Notebook: editing an antibody against a DUF1433 domain-containing protein from Paenibacillus

An exposed phenylalanine stands at one edge of the site studied here, a rare greasy patch on a surface otherwise crowded with acidic, amide and lysine side chains. The target is a DUF1433 domain-containing protein from Paenibacillus, and the sequence used may be only one domain of it. The binder is an antibody Fv, a heavy and a light variable domain. Structures and binding effects alike are computed estimates, and only experiments could confirm them.

Target sequence: MPNQDKIIEQATEIGQQYFINQYNTEVEFTDHKFMPKDLSHNVSLNGYVQDDKETEISILIDYNTFKVQTAIVPKELLKQKKK
Starting antibody, heavy then light: VH: EVQLVESGGGLVQPGGSLRLSCAASGFTLRLSTIHWVRQAPGKGLEWVASIIVATGSTSYADSVKGRFTISADTSKNTAYLQMNSLRAEDTAVYYCARLSPPVLGSSGGPKYVAYWGQGTLVTVSS VL: DIQMTQSPSSLSASVGDRVTITCRASQSTRYSVAWYQQKPGKAPKLLIYSDDNLASGVPSRFSGSRSGTDFTLTISSLQPEDFATYYCQQRGSDNVLTFGQGTKVEIK

Computed backbone of the complex, before any changes:
Amino acid sequence: MPNQDKIIEQATEIGQQYFINQYNTEVEFTDHKFMPKDLSHNVSLNGYVQDDKETEISILIDYNTFKVQTAIVPKELLKQKKK
Amino acid sequence: EVQLVESGGGLVQPGGSLRLSCAASGFTLRLSTIHWVRQAPGKGLEWVASIIVATGSTSYADSVKGRFTISADTSKNTAYLQMNSLRAEDTAVYYCARLSPPVLGSSGGPKYVAYWGQGTLVTVSS
Amino acid sequence: DIQMTQSPSSLSASVGDRVTITCRASQSTRYSVAWYQQKPGKAPKLLIYSDDNLASGVPSRFSGSRSGTDFTLTISSLQPEDFATYYCQQRGSDNVLTFGQGTKVEIK
Repeated sequence: MPNQDKIIEQATEIGQQYFINQYNTEVEFTDHKFMPKDLSHNVSLNGYVQDDKETEISILIDYNTFKVQTAIVPKELLKQKKK
Repeated sequence: EVQLVESGGGLVQPGGSLRLSCAASGFTLRLSTIHWVRQAPGKGLEWVASIIVATGSTSYADSVKGRFTISADTSKNTAYLQMNSLRAEDTAVYYCARLSPPVLGSSGGPKYVAYWGQGTLVTVSS
Repeated sequence: DIQMTQSPSSLSASVGDRVTITCRASQSTRYSVAWYQQKPGKAPKLLIYSDDNLASGVPSRFSGSRSGTDFTLTISSLQPEDFATYYCQQRGSDNVLTFGQGTKVEIK
């Protein structure tokens, strides 16, 4: 559906900006999954750190508000988190 | 066909105000990030402001912070740049643009987005 | 936060020459760059995204590369239509964009 394409595009941009803001790191997302059912309006995005395919990441985004719900961040990336 | 059309430029005295418009067609502004980028005569490109339309989140260059306000009206599919307390150094062509890093589409494969308007001239002179 | 120092600020070259333009980030961030071409009186046009990927419709004589915080745009064989000013650009935190100051390419 055309609307899903635009949702995925916006969610990807939000997710990329989240990793820049929180971890000073660019990521590349390679797939998505719209979460089924209920009142949850979430899309998950999976990918890796740019130029480091072994460092996998994922993020869950509400596609009505475009707020980040949660992110899976491996130990390698936690070293770069700003405090 | 994707288009961004700026308007509202003109001649204004220092200390004055102008509002620039960026009318979008061929895509939904609500699902976009919009930037204003300016170029003084004979000079390079300077980023001015950004808005994530869906969240309302905004960012500004230090040179315009407190004087300029970026906004969007999704019912008109139009973004705006309100410019107050204008100075001679604000003289430039102002572009609106939709610029994103490569993003994932539902059809597979990464996509990039780079659409620019043709610009509107703002001249601040006494 | 990030400054992009672009060199040279201008250059003159002949049709067929290899032209190299360099952009250096002021910080050790590893954000990718995009390269834009701008002709007089026109809006910028994307050439390269993510350091080394050609945008749609861009001739293969354009290429990009990165080494650390140094980013390079190369035109392998300069053509008459390549007269333009070239800009590098990075995206940082909060959708802040940073452009290099530009490199004007003139043909002899």

Residues are numbered sequentially along each chain as shown. The phenylalanine is target Phe66. In the starting model, heavy Leu31, Ala54 and Thr55 packed on it. The third heavy loop lay along a target helix, where heavy Arg98 and Lys111 formed salt bridges with target Glu9 and heavy Leu104 packed on target Ile8, Thr30 and Asp31. The light chain covered the far end: light Tyr31 and Ser32 met target Asn24 and Glu26, light Arg91 paired with target Glu13, and light Asp94 hydrogen-bonded to target Asn21. Each variant below was built on the template, meaning the best design up to that point.

1. The first variant carried serine in place of heavy Arg30, in the first heavy loop, and glutamate in place of heavy Leu104, in the third. Predicted binding was far weaker, and the template stayed as it was. Arg30 had hydrogen-bonded to the backbone of target Asn64, while Leu104 had packed on target Ile8, Thr30 and Asp31. With both edits, the model gave no dependable placement of the antibody. A likely contributor is the new acid, which would put negative charge near Asp31 where a greasy side chain had been, but the pair was not separated.

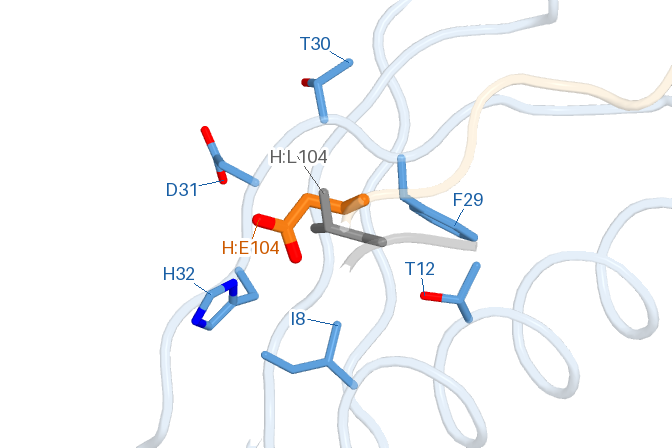
Heavy Leu104 (gray) and the glutamate replacing it (orange), with target residues including Ile8, Thr30 and Asp31 in blue. In every panel, a dashed line is a polar contact in that particular model; a bond that most other predictions lack is treated as absent in the text.

2. The next variant had serine in place of heavy Thr33, in the first heavy loop, and glycine in place of light Ser32, in the first light loop. It was predicted to bind far more weakly and was set aside. Thr33 had hydrogen-bonded to target Glu13, and Ser32 had held target Glu26 through both its backbone and its side chain. No trustworthy arrangement came back. Glycine has no side chain to offer Glu26, yet serine keeps a hydroxyl at position 33, so the contacts alone do not explain so large a loss.

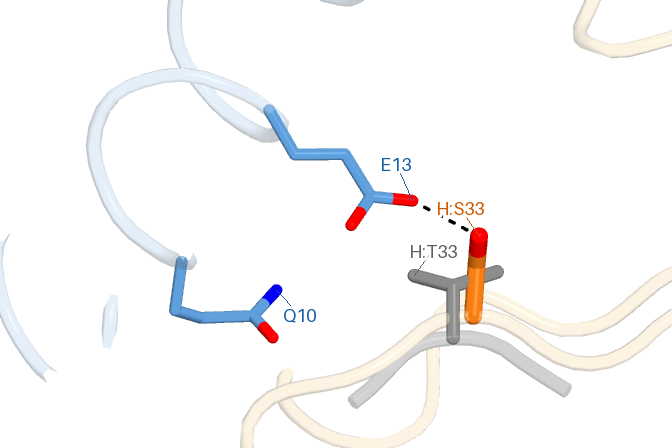
Heavy Thr33 and its serine replacement, near target Gln10 and Glu13.

3. Here alanine stood in place of heavy Leu31, in the first heavy loop, and arginine in place of heavy Pro101, in the third. Much weaker predicted binding followed, and the template was kept. Leu31 had packed on target Lys6 and Phe66, and Pro101 on target Glu13 and Gln16. The antibody now settled in a different pose, with Ala31 only grazing target Gln17 and Ile20 and Arg101 without a lasting partner. Alanine's small size may have cost grip on Phe66, though the proline edit could matter as much.

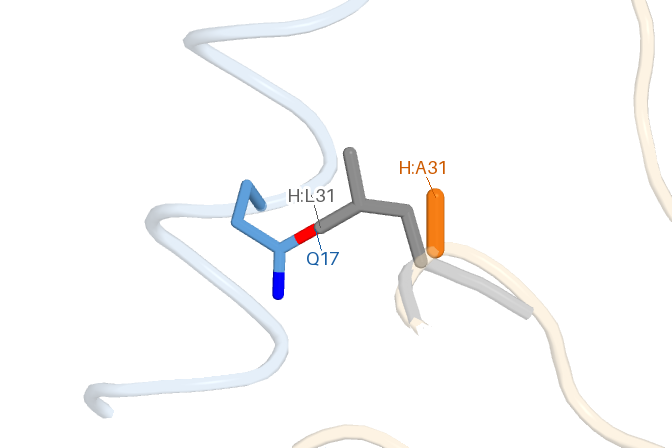
Heavy Leu31 and its alanine replacement near target Gln17, with the old binder laid onto the new pose.

4. This variant put tyrosine in place of heavy Leu31 and phenylalanine in place of light Tyr31, each in the first loop of its chain. Predicted binding was stronger, and the variant became the new template. Heavy Tyr31 kept the packing on target Lys6 and Phe66 and added Ile7. Light Phe31 gave up a hydrogen bond to target Asn24 but still packed on Ile20, Asn24 and Glu26, and now on Thr25 too. The larger aromatic surface on the heavy chain probably helped, although the two edits were never tested apart.

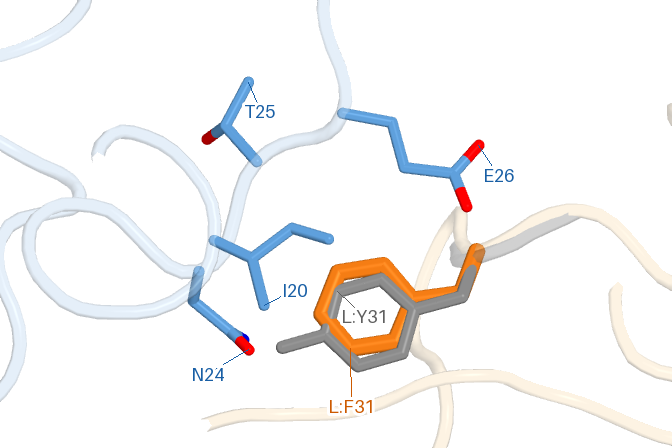
Light Tyr31 and its phenylalanine replacement, beside target Ile20, Asn24, Thr25 and Glu26.

5. Two neighbors in the third light loop changed together: isoleucine in place of light Ser93 and histidine in place of light Asp94. The result was weaker predicted binding, so neither edit was carried forward. Ser93 had hydrogen-bonded to target Lys82; Ile93 packed on target Ile20 and Asn21 instead. Position 94 kept its backbone hydrogen bond to Asn21 but lost the one made by the aspartate side chain. Trading two polar contacts for greasy packing appears to have been a poor exchange.

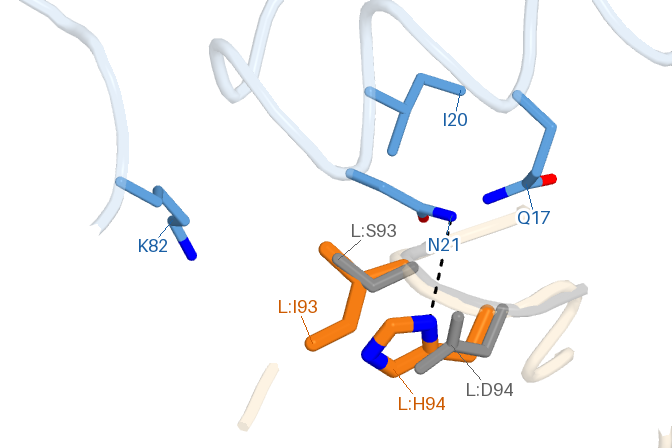
Light Ser93 and Asp94 with their isoleucine and histidine replacements, near target Gln17, Ile20, Asn21 and Lys82.

6. Lysine in place of heavy Arg30 was combined with arginine in place of heavy Lys111, in the third heavy loop. Predicted binding was essentially unchanged, and the template stayed. Lys30 lost the hydrogen bond to the backbone of target Asn64 and came only loosely near Gln10. Arg111 kept the salt bridge with target Glu9 but not the packing against it. Both edits preserved positive charge, which may be why so little moved.

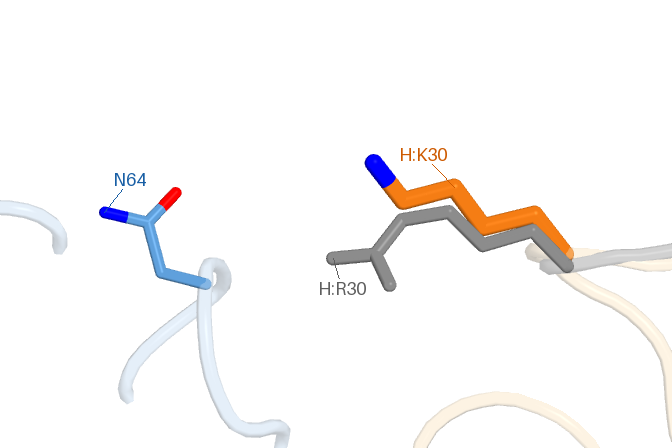
Heavy Arg30 and its lysine replacement, near target Asn64.

7. In the first light loop, serine replaced light Thr29 and threonine replaced light Ser32. Predicted binding fell sharply, and the template was retained. Ser32 had held target Glu26 with backbone and side chain; Thr32 turned up against target Asp51 and Lys53, hydrogen-bonding to Asp51. Position 29, previously just near Asn24, now touched nothing consistently. Light Arg30 gained a salt bridge with target Asp52, but light Arg91 lost the one with Glu13. The extra methyl of threonine may not fit where Ser32 sat, though the edit at 29 clouds that reading.

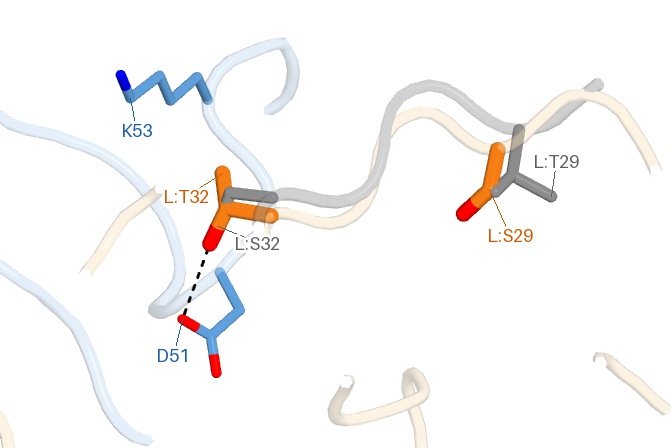
Light Thr29 and Ser32 with their serine and threonine replacements, near target Asp51 and Lys53, with the old binder laid onto the new pose.

8. This variant had lysine in place of heavy Ser106, in the third heavy loop, and glutamine in place of light Asp94. It was predicted to bind more weakly and was not kept. Ser106 had hydrogen-bonded to target Asp5 through backbone and side chain; Lys106 still packed there but made neither bond. Gln94 lost both of aspartate's hydrogen bonds to target Asn21. The light Arg91 salt bridge with Glu13 also went. The lost polar contacts fit the decline, without showing which edit weighed more.

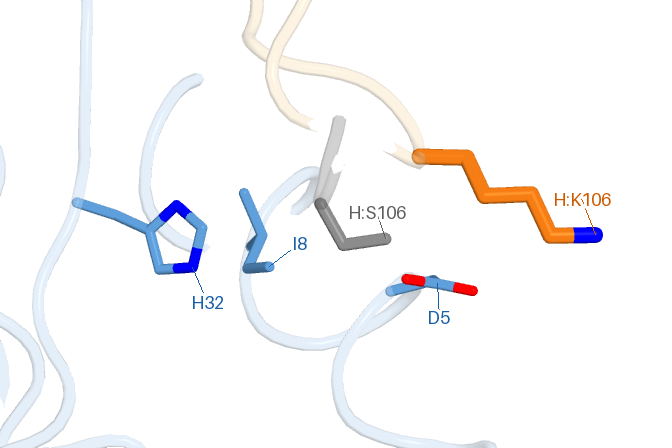
Heavy Ser106 and its lysine replacement, near target Asp5, Ile8 and His32.

9. Serine again took the place of heavy Thr33, this time with aspartate in place of light Ser32. Predicted binding was far weaker once more, and the template stood. The starting contacts were those to target Glu13 from Thr33 and to target Glu26 from Ser32, and the model could not place this variant reliably either. Aspartate would set a negative charge close to Glu26, a plausible source of repulsion, but the shared serine edit prevents a firm assignment.

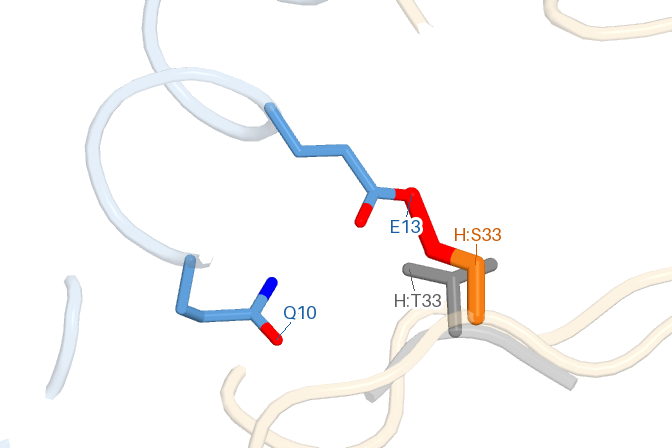
Heavy Thr33 and its serine replacement, near target Gln10 and Glu13.

10. Valine in place of heavy Ser106 was paired with leucine in place of light Arg91, in the third light loop. Predicted binding came out level with the template, which was kept. The losses look serious: the hydrogen bonds from Ser106 to target Asp5, and Arg91's salt bridge with Glu13 and hydrogen bond to Gln17. Yet the pose shifted, and heavy Pro102 gained packing on target Glu9 and Thr12 while heavy Tyr31 reached Gln10. These gains may have offset the losses.

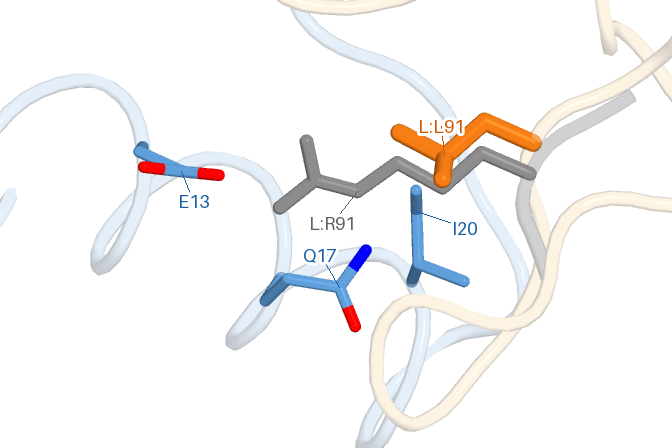
Light Arg91 and its leucine replacement, near target Glu13, Gln17 and Ile20.

11. Glutamate replaced heavy Tyr31 and proline replaced light Arg30, both in first loops. The variant was predicted to bind far more weakly, leaving the template in place. Tyr31 had packed on target Lys6, Ile7 and Phe66, while light Arg30 had only lightly approached Glu26. No convincing pose survived. A charged glutamate is a poor substitute for an aromatic ring beside Ile7 and Phe66, which may account for part of the loss; the proline's share is unknown.

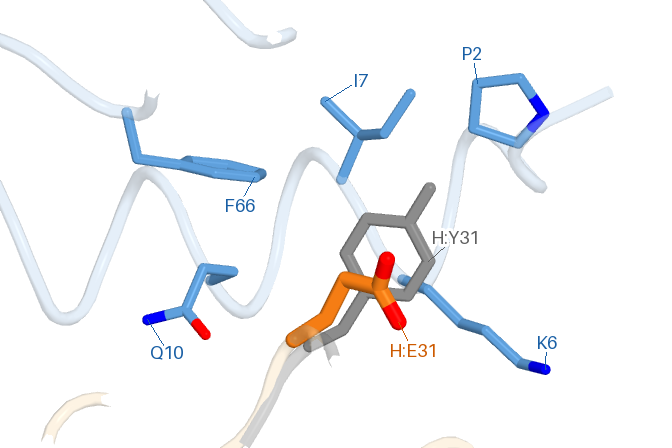
Heavy Tyr31 and its glutamate replacement, near target residues including Lys6, Ile7 and Phe66, with the variant laid onto the earlier design's pose.

12. Serine in place of heavy Thr28, in the first heavy loop, came with tyrosine in place of light Phe31. Weaker predicted binding resulted, and the template held. Tyr31 regained the hydrogen bond to target Asn24 but dropped the packing on Thr25. Ser28 lost even the faint contact Thr28 had with Lys6. Elsewhere, light Arg91 no longer paired with target Glu13, a loss that may outweigh the regained bond.

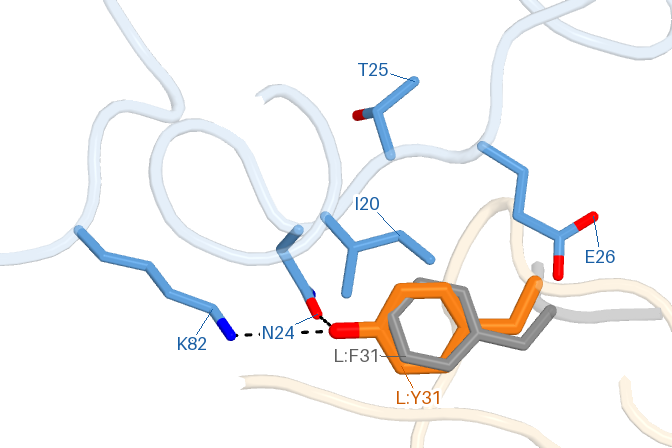
Light Phe31 and its tyrosine replacement, near target residues including Ile20, Asn24, Thr25 and Glu26.

13. This variant carried tyrosine in place of heavy Arg30 and arginine in place of light Phe31. Predicted binding was stronger, and it became the new template. Heavy Tyr30 gave up the hydrogen bond to the backbone of target Asn64 and lay loosely near Asn64 and Phe66. Light Arg31 packed on target Ile20, Asn24 and Glu26 and hydrogen-bonded to Asn24. Heavy Tyr31 also packed on Gln10, and light Thr29 on Asn24. Positive charge beside Glu26 is a reasonable explanation, though the heavy edit may have contributed.

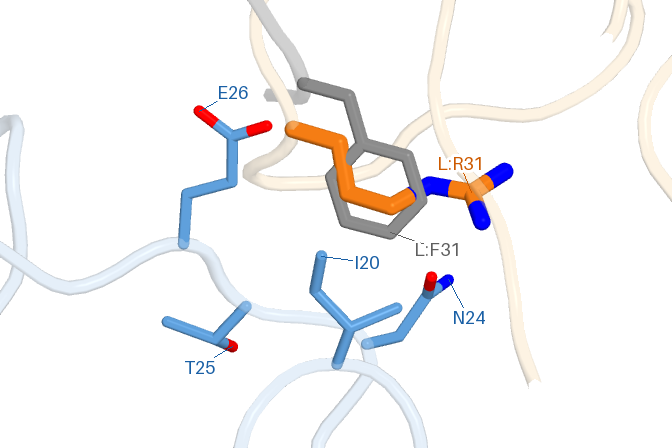
Light Phe31 and its arginine replacement, near target Ile20, Asn24, Thr25 and Glu26.

14. Tyrosine in place of heavy Thr55, in the second heavy loop, was joined by asparagine in place of light Arg30. Predicted binding was much weaker, and the template was kept. Arg30 had formed salt bridges with target Asp51 and Asp52 and a hydrogen bond to Gln80; Asn30 kept only contacts with Asp51. Tyr55 packed on target Gln17, Tyr18 and Asn21 in a shifted pose, and heavy Tyr31 left Lys6 and Ile7. Losing the positive charge opposite two aspartates probably hurt, but the bulky tyrosine may have driven the shift.

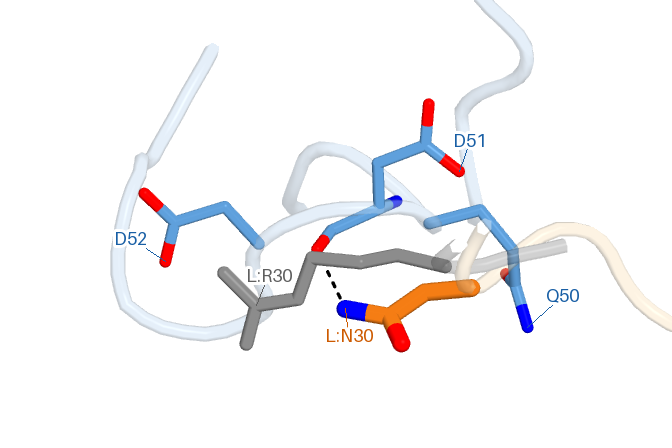
Light Arg30 and its asparagine replacement, near target Gln50, Asp51 and Asp52, with the old binder laid onto the new pose.

15. Phenylalanine stood in place of heavy Pro101 and leucine in place of light Asp94. Predicted binding dropped heavily, and the template was unchanged. Pro101's packing on target Glu13 and Gln16 shrank to a loose approach to Gln16 and Gln50, and Leu94 made no durable contact where Asp94 had hydrogen-bonded to Asn21. The antibody adopted a different pose. Leucine cannot replace aspartate's side-chain hydrogen bond, but that alone need not explain the move.

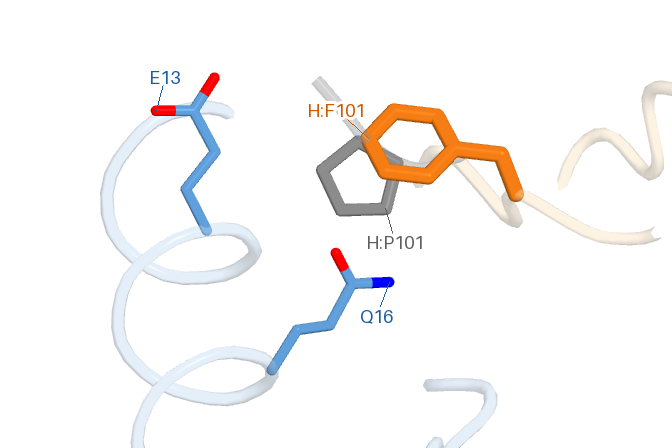
Heavy Pro101 and its phenylalanine replacement, near target Glu13 and Gln16.

16. Glycine in place of light Ser32 was tried with histidine in place of light Asp94. Predicted binding was weaker, and the template was not replaced. Both positions kept their backbone hydrogen bonds, to target Glu26 and Asn21 respectively, but lost those made by their side chains. Light Ser50 gained a hydrogen bond to Glu26, while light Arg31 came near the like-charged Lys82. The missing side-chain bonds are the simplest explanation.

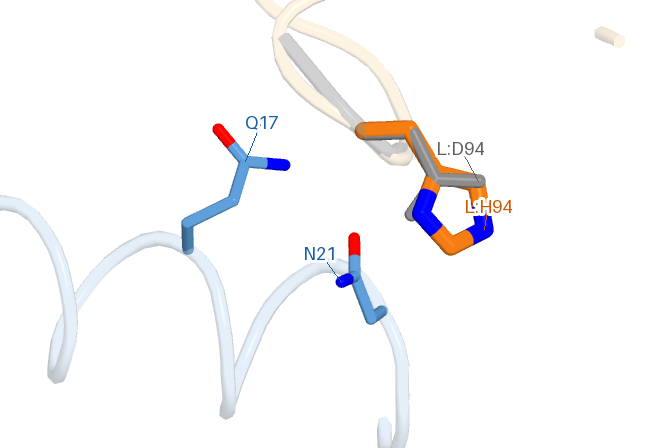
Light Asp94 and its histidine replacement, near target Gln17 and Asn21.

The best design overall was therefore the variant from paragraph 13. It differs from the start by tyrosine in place of heavy Arg30, tyrosine in place of heavy Leu31 and arginine in place of light Tyr31, and its predicted binding is far stronger than the starting antibody's.

Final antibody, heavy then light: VH: EVQLVESGGGLVQPGGSLRLSCAASGFTLYYSTIHWVRQAPGKGLEWVASIIVATGSTSYADSVKGRFTISADTSKNTAYLQMNSLRAEDTAVYYCARLSPPVLGSSGGPKYVAYWGQGTLVTVSS VL: DIQMTQSPSSLSASVGDRVTITCRASQSTRRSVAWYQQKPGKAPKLLIYSDDNLASGVPSRFSGSRSGTDFTLTISSLQPEDFATYYCQQRGSDNVLTFGQGTKVEIK

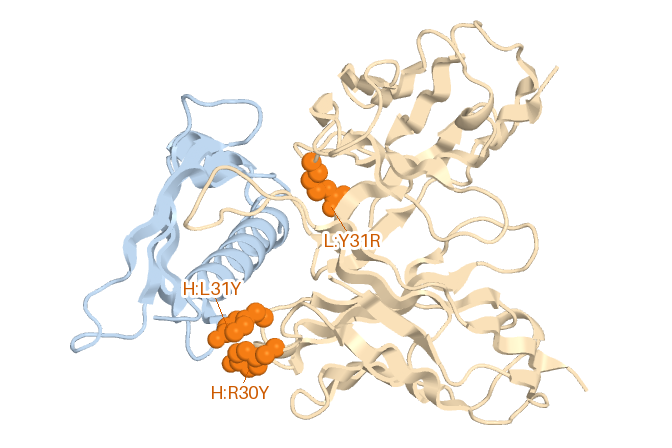
The whole final complex, with the target pale blue, the binder pale orange and the side chains that differ from the start as orange spheres.

For this target, the predictions favor a broad aromatic at heavy 31, against target Lys6, Ile7 and Phe66; alanine and glutamate there both belonged to much weaker variants. Heavy 30 looks more forgiving, since lysine was neutral and tyrosine sat in the best design. At the acidic end, they favor arginine at light 30 and 31, facing target Glu26, Asp51 and Asp52. Small, polar serine suits light 32, where glycine, threonine and aspartate all came with losses. Aspartate suits light 94, where histidine, glutamine and leucine did no better. Proline at heavy 101 is also worth keeping, as arginine and phenylalanine each accompanied a changed pose.

Some contacts seem replaceable. Either lysine or arginine at heavy 111 can pair with target Glu9, and losing light Arg91 and heavy Ser106 together was tolerated once the pose adjusted. What the predictions advise against is acid at heavy 31, heavy 104 or light 32, and greasy side chains in place of the polar ones that hold target Asn21. Heavy Thr33 remains unsettled, because it changed only alongside light Ser32. Since every variant carried two edits, these preferences are best read as leads for single-edit tests.